# Side-chain replacements in a minibinder against a Bacteroidota transporter

The starting design is a helical, 94-residue minibinder that rests its second and third helices against a Bacteroidota transporter, or possibly one domain of it.

Starting design: SEEEDARAGLQPGQTLEERVKELRDAGFAFAMSIRDGDDTLDEYVSMFVQTVRNLYFTPRGFYNATRRALKREGLSRLIPLLERIEEEAKKALA

Target: MVSNDPLHGKTLEMILTQLVDHYGWPELGNRIRINCFISNPSIKSSLTFLRKTPWARQKVETLYVRMLKNRG

Modelled complex:
Amino acid sequence: MVSNDPLHGKTLEMILTQLVDHYGWPELGNRIRINCFISNPSIKSSLTFLRKTPWARQKVETLYVRMLKNRG
Amino acid sequence: SEEEDARAGLQPGQTLEERVKELRDAGFAFAMSIRDGDDTLDEYVSMFVQTVRNLYFTPRGFYNATRRALKREGLSRLIPLLERIEEEAKKALA
Repeated sequence: MVSNDPLHGKTLEMILTQLVDHYGWPELGNRIRINCFISNPSIKSSLTFLRKTPWARQKVETLYVRMLKNRG
Repeated sequence: SEEEDARAGLQPGQTLEERVKELRDAGFAFAMSIRDGDDTLDEYVSMFVQTVRNLYFTPRGFYNATRRALKREGLSRLIPLLERIEEEAKKALA
């Protein structure tokens, strides 16, 4: 959805930071089960993994869009 | 072994320990995606192929890492699906 893209102008770092602010690491790791959210989580390690794993990045982006819809 | 699987595609300046962690983390993430069940067989095959290509794993190595993760998580019942995914992924990679 290029012209309506809710991710327009958002870097992966911005998306992840907002998700962590909203959910916290434990709940984020519960919703998306990847080690970088669960074991010794950090923004840096998570960005490293997600940049290499587009399908995991897509799951993160999908959750972010869902969060935006719910923030009314 | 995990170390043998991880040696494939080891990059200059990367330690074997770092590469093992990279393989393990990818296998865990994929195992959890399979557990979630939100994707079709074709989508899992695409994800498998992407991972192998992007991270320079062998299909066998990534299969083994994912299988180890499924077993650790008590999800051995999903190993037949993983076998089907690898089978199709190898055709796509050939």

From helix 2, the binder's Phe28, Ala29 and Phe30 cover a largely hydrophobic target patch that includes Ile34, Ile38, Phe49 and Trp55. From helix 3, Met47 and Thr51 meet the target's Trp55, and Leu55 lies against its Lys52. Salt bridges join binder Glu22 to target Lys52 and binder Asp39 to target Lys59.

All structures and effects on binding here are computed estimates, not measurements. Each design is made from, and compared with, the best so far, called the working design.

## 1. E22D + R35K + N54A

This combination ranks worse than the start and has no reliable pose. Shortening the binder's Glu22 may strain its salt bridge to the target's Lys52, but that effect cannot be separated from the other two replacements.

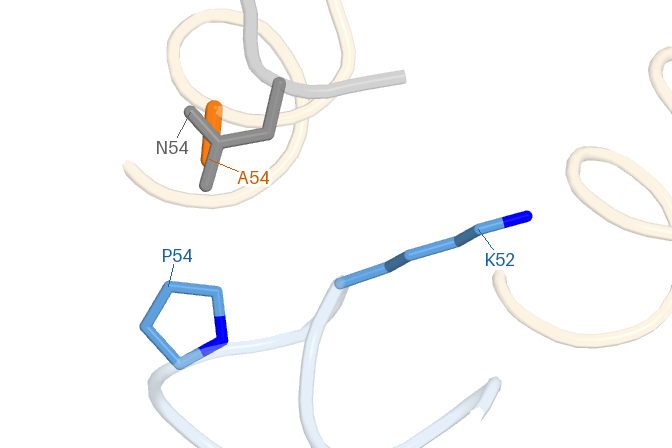
N54A near the target's Lys52 and Pro54, with the old side chain gray, the new one orange and target residues blue. Throughout, dashed lines are the polar contacts of just the one model drawn; the text goes by what most predictions agree on, which may be fewer bonds.

## 2. F30Q

F30Q greatly reduces predicted binding. The binder's Phe30 packs against the target's Trp55, and polar glutamine is probably a poor substitute for that aromatic surface. The variant's placement is uncertain.

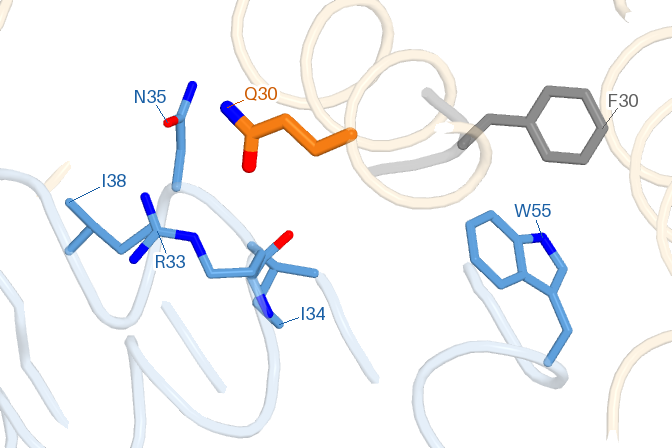
F30Q laid onto the earlier pose, with the target's Arg33, Ile34, Asn35, Ile38 and Trp55.

## 3. E22L

With E22L, the design ranks worse and cannot be placed confidently. Leucine has no charge to pair with the target's Lys52, which suggests that the glutamate's salt bridge contributes.

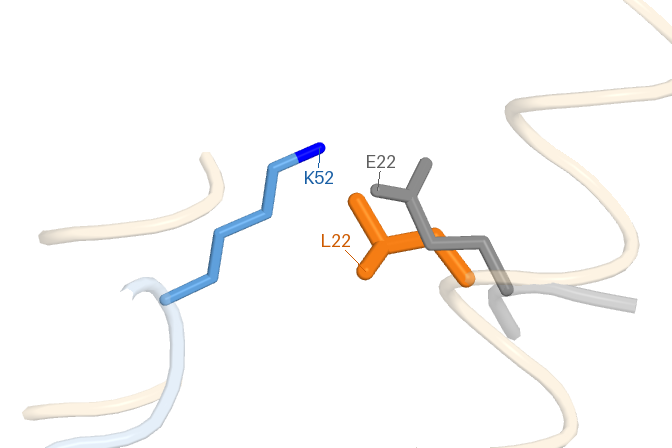
E22L beside the target's Lys52.

## 4. M32E

M32E is predicted to impair binding. The binder's Met32 packs against the target's Arg33. Glutamate might seem a natural partner for arginine, but no dependable pose emerges, and methionine's nonpolar contact may be worth more here.

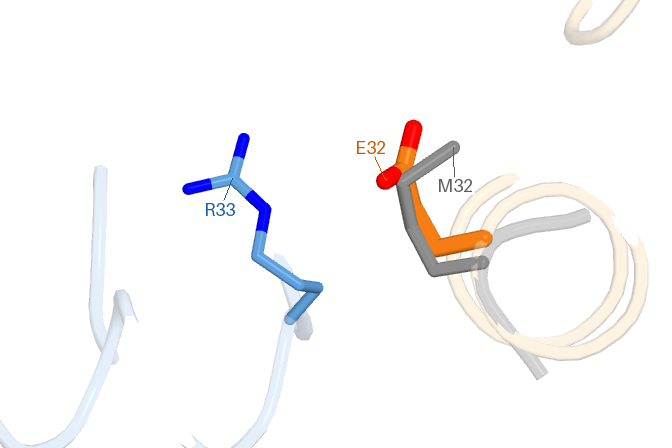
M32E beside the target's Arg33.

## 5. D25I

The D25I design ranks far worse, with an unresolved binding mode. The binder's Asp25 hydrogen-bonds to the target's Asn35 and lies against its Phe49. Isoleucine could suit the ring, but its side chain cannot supply the hydrogen bond.

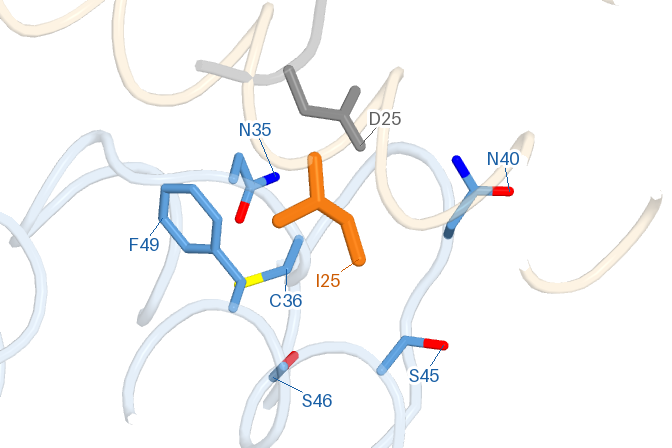
D25I among target residues including Asn35 and Phe49.

## 6. F28R

Predicted binding falls sharply with F28R, and the pose becomes uncertain. The binder's Phe28 spans the target's Arg33, Ile34, Asn35 and Ile38. Arginine would bring a positive charge onto two isoleucines and close to another arginine, a likely mismatch.

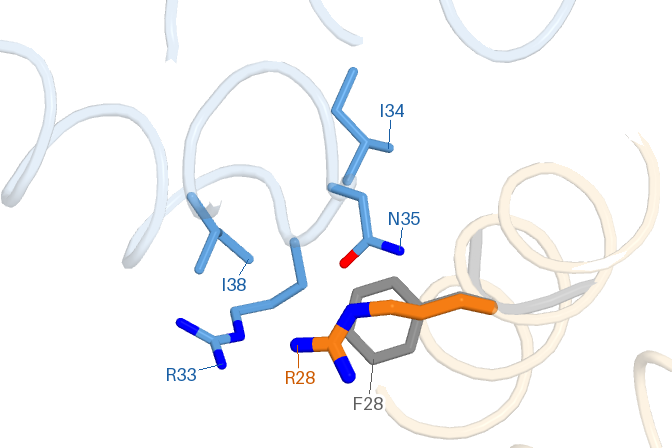
F28R laid onto the earlier pose, with the target's Arg33, Ile34, Asn35 and Ile38.

## 7. Y56R

Y56R improves predicted binding and enters the working design. Neither tyrosine nor arginine at this binder loop position touches the target steadily, so direct contacts do not explain the gain.

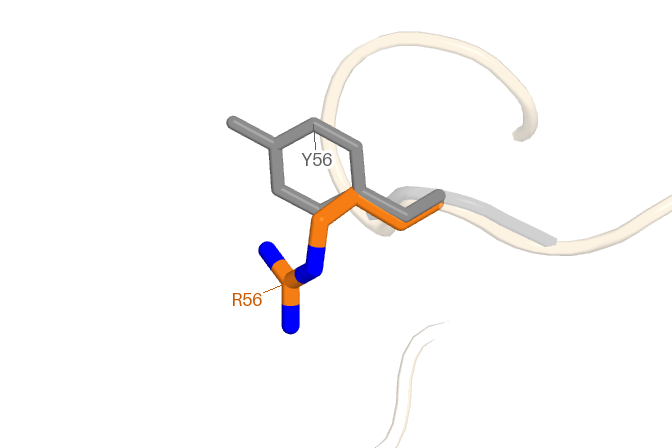
Y56R, with no target residue close enough to draw.

## 8. D25N + F30L + R35M

Together these rank far worse. The binder's Asn25 keeps the hydrogen bond to the target's Asn35 and packs on its Phe49, while Met35 removes a positive charge near the target's Arg33. However, Leu30 only grazes the target's Trp55.

Three other binder-to-target contacts disappear: Phe28 with Arg33, Ala29 with Ile34, and Asn54 with the Lys52 backbone. Poorer packing is a plausible cause, though no replacement is isolated.

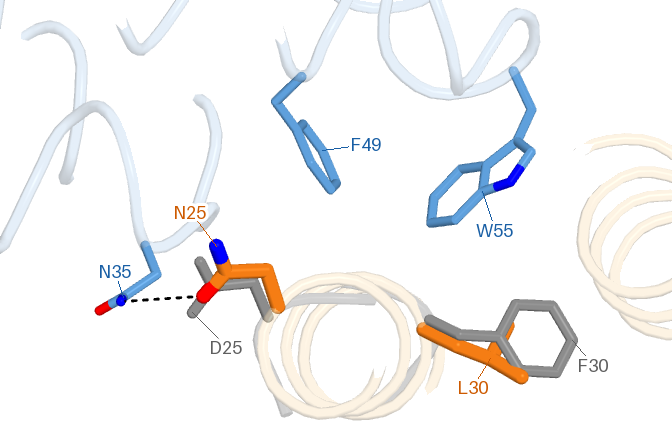
D25N and F30L with the target's Asn35, Phe49 and Trp55.

## 9. F28S + A29D + M47E

This set is predicted to impair binding severely and yields no trustworthy pose. Serine removes the binder's Phe28 ring, aspartate puts a charge where Ala29 meets the target's Ile34, Phe49 and Trp55, and glutamate replaces another nonpolar contact with that tryptophan. Any of these could disrupt the hydrophobic patch.

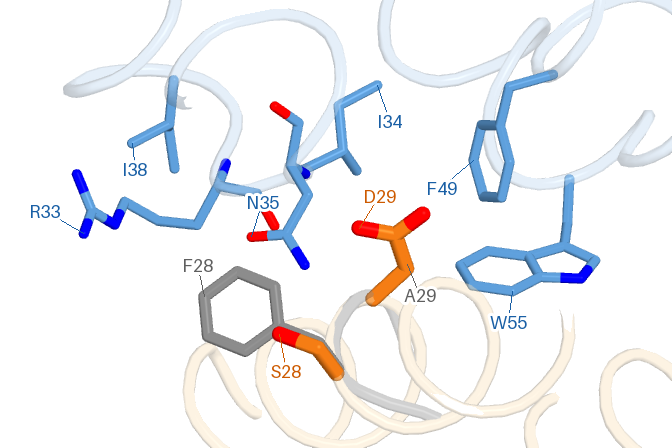
A29D and F28S laid onto the earlier pose, with target residues including Ile34, Ile38, Phe49 and Trp55.

## 10. Q50N

Q50N ranks far worse. In the working design, the binder's Gln50 rests on the target's Pro54 and hydrogen-bonds to its Trp55 backbone. Asparagine keeps the amide but is one carbon shorter and may not reach, although the pose is too uncertain to confirm this.

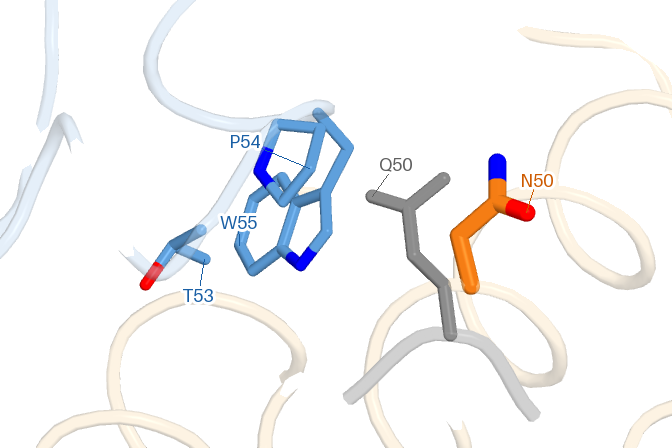
Q50N with the target's Thr53, Pro54 and Trp55.

## 11. N54Q

Predicted binding is greatly reduced by N54Q. The binder's Asn54 hydrogen-bonds to the backbone of the target's Lys52, whereas glutamine merely brushes the target's Lys52 and Pro54. Because a backbone partner has little freedom to move, amide length probably matters.

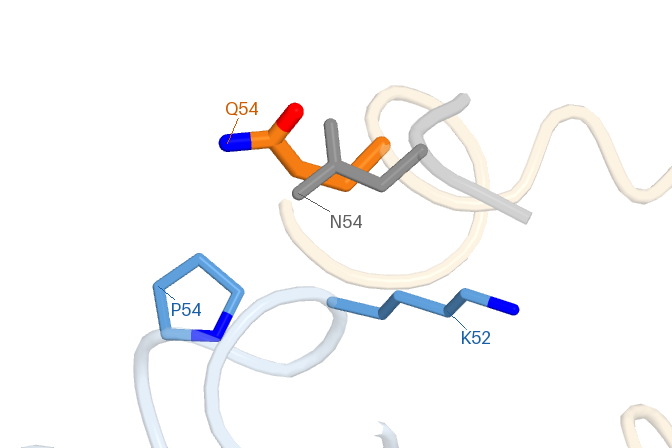
N54Q with the target's Lys52 and Pro54.

## 12. D25R + A26N + L55M

The design carrying these three ranks far worse, with no clear placement. Arginine may be too long to preserve the binder Asp25 bond to the target's Asn35. The set also enlarges the binder's Ala26 near the target's Phe49 and alters the packing on its Lys52, so the cause remains open.

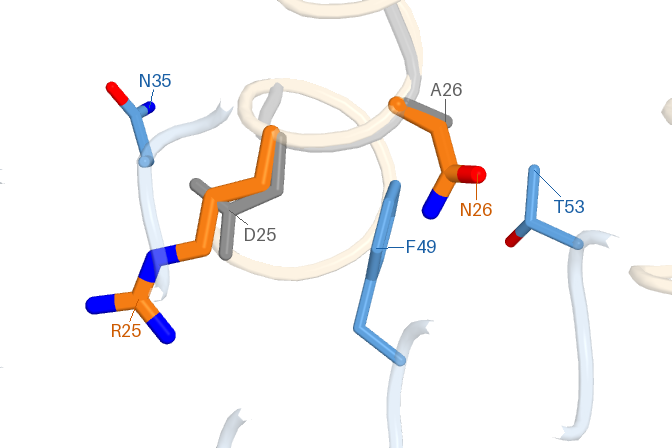
D25R and A26N laid onto the earlier pose, with the target's Asn35, Phe49 and Thr53.

## 13. F28K

F28K strongly impairs predicted binding and leaves the pose in doubt. Like arginine, lysine trades a broad ring for a flexible, charged chain, which presumably covers the target's Ile34 and Ile38 poorly.

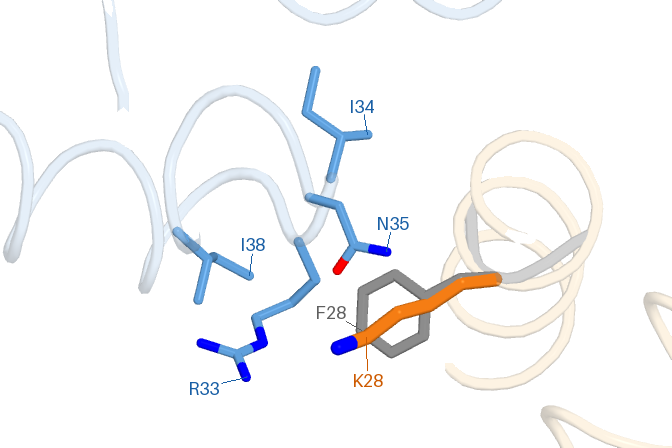
F28K laid onto the earlier pose, with the target's Arg33, Ile34, Asn35 and Ile38.

## 14. D39W

With D39W, predicted binding is much reduced and no convincing pose remains. The binder's loop residue Asp39 forms a salt bridge with the target's Lys59. Either losing that charge or accommodating a bulky indole could be responsible.

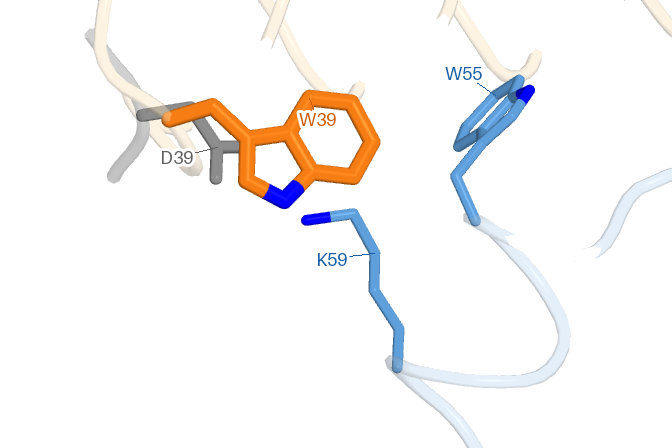
D39W laid onto the earlier pose, with the target's Trp55 and Lys59.

## 15. F28S + Q50L + L55D

This trio ranks far worse and cannot be positioned reliably. The binder loses its Phe28 ring and the Gln50 amide that bonds to the target's Trp55 backbone. Aspartate could in principle pair with the target's Lys52, but it gives up leucine's packing there. The individual effects are unknown.

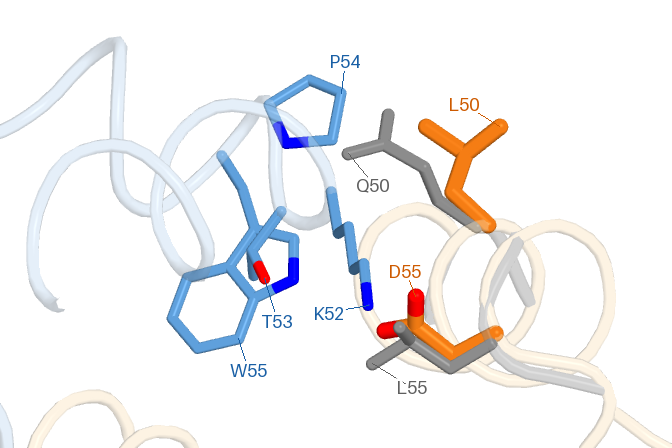
Q50L and L55D laid onto the earlier pose, with the target's Lys52, Thr53, Pro54 and Trp55.

## 16. Q14E + D42E + E86Y

This combination ranks better, and all three replacements join Y56R in the working design. They lie in a binder loop, helix 3 and helix 5, respectively. None contacts the target consistently before or after, leaving the gain unexplained and its source unassigned.

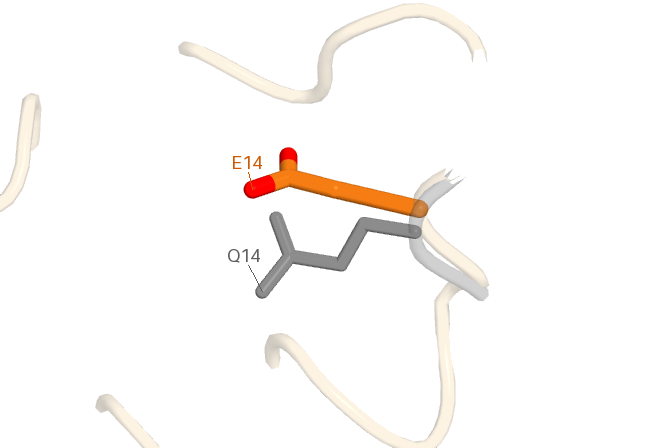
Q14E, with no target residue near enough to show.

## 17. L55Y

L55Y greatly improves predicted binding and is carried forward. The binder's Tyr55 packs against the target's Lys52, as leucine does, and adds a hydrogen bond to its Thr53. Combining a flat ring with a polar tip probably explains the gain. The binder's Arg19 also now lies near the target's Lys52, a like-charge pairing that is unlikely to help.

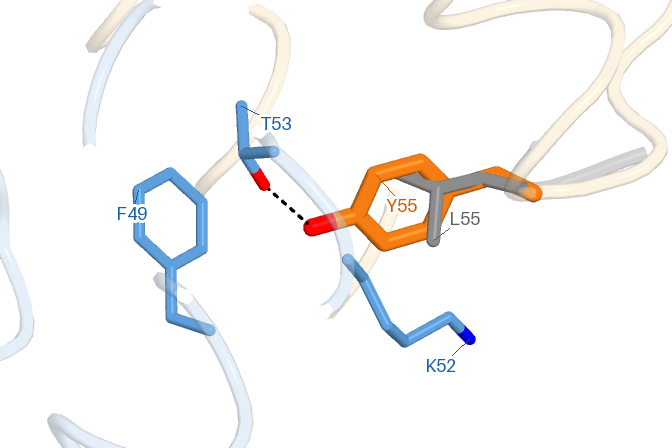
L55Y with the target's Phe49, Lys52 and Thr53.

## 18. F28I

The F28I design ranks far worse. The binder's Phe28 covers the target's Ile34, Asn35 and Ile38, but isoleucine reaches only Asn35. The like-charge approach of binder Arg19 to target Lys52 also disappears, without rescuing the design. Hydrophobicity alone seems insufficient without the ring's size and shape.

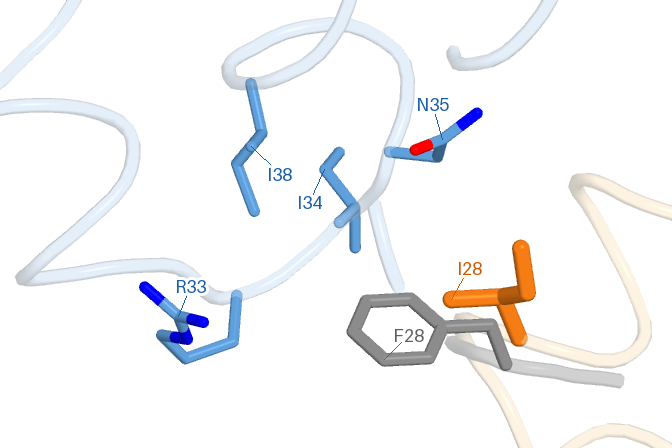
F28I with the target's Arg33, Ile34, Asn35 and Ile38.

## 19. A29M + S33W + N54D

These replacements cut predicted binding sharply and leave the arrangement uncertain. Methionine may crowd the space that the binder's Ala29 fills between the target's Ile34, Phe49 and Trp55. Tryptophan adds bulk near the target's Trp55 and Lys59, and aspartate lacks the side-chain donor that probably bonds to its Lys52 backbone. Their contributions cannot be separated.

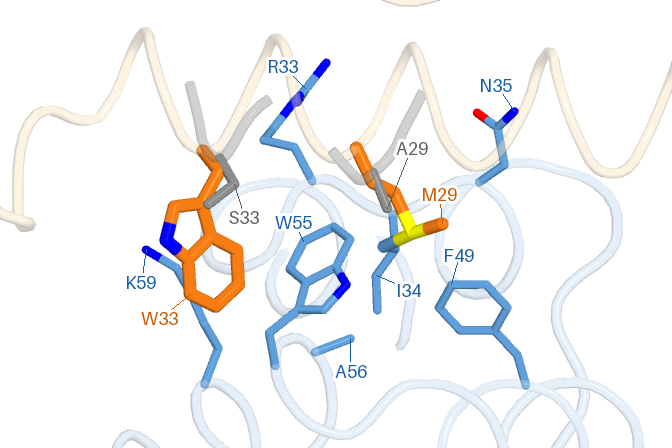
A29M and S33W with target residues including Ile34, Phe49, Trp55 and Lys59.

## The final design

Design 17 is the best overall, carrying Q14E + D42E + L55Y + Y56R + E86Y. It ranks far better than the start and has a confidently predicted interface.

Final design: SEEEDARAGLQPGETLEERVKELRDAGFAFAMSIRDGDDTLEEYVSMFVQTVRNYRFTPRGFYNATRRALKREGLSRLIPLLERIYEEAKKALA

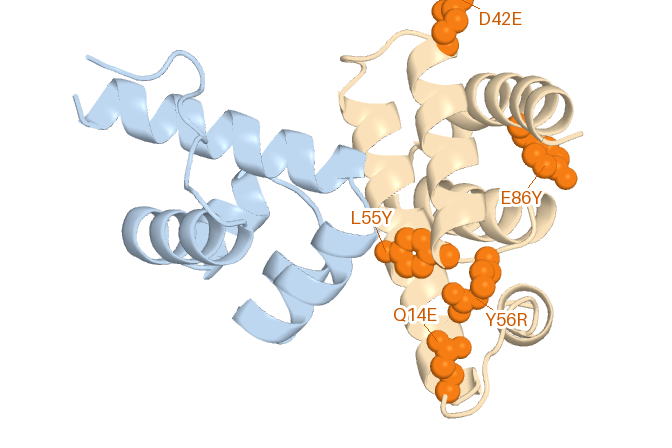
The final complex, with the target pale blue, the binder pale orange and side chains that differ from the start as orange spheres.

## What this target wants

The predictions favor an aromatic center on binder helix 2: Phe28 across the target's Ile34, Asn35 and Ile38, and Phe30 against its Trp55. Small Ala29 between them and nonpolar Met47 on helix 3 complete the packing, though both are changed only in combinations. Methionine is preferred over glutamate at binder position 32, beside the target's Arg33.

Around this center, they favor polar groups with the proper reach. Binder Glu22 pairs with target Lys52, Asp25 bonds to target Asn35, Thr51 to target Trp55, and Asn54 to the target's Lys52 backbone. Gln50 suits the target's Pro54 region, and Tyr55 both packs on the target's Lys52 and bonds to its Thr53. Binder Asp39 is preferred over tryptophan, although its salt bridge is absent from the final model.

The predictions argue against replacing the binder's central rings with charged, polar or smaller side chains, making positions 22 or 25 nonpolar, and changing amide length at positions 50 or 54.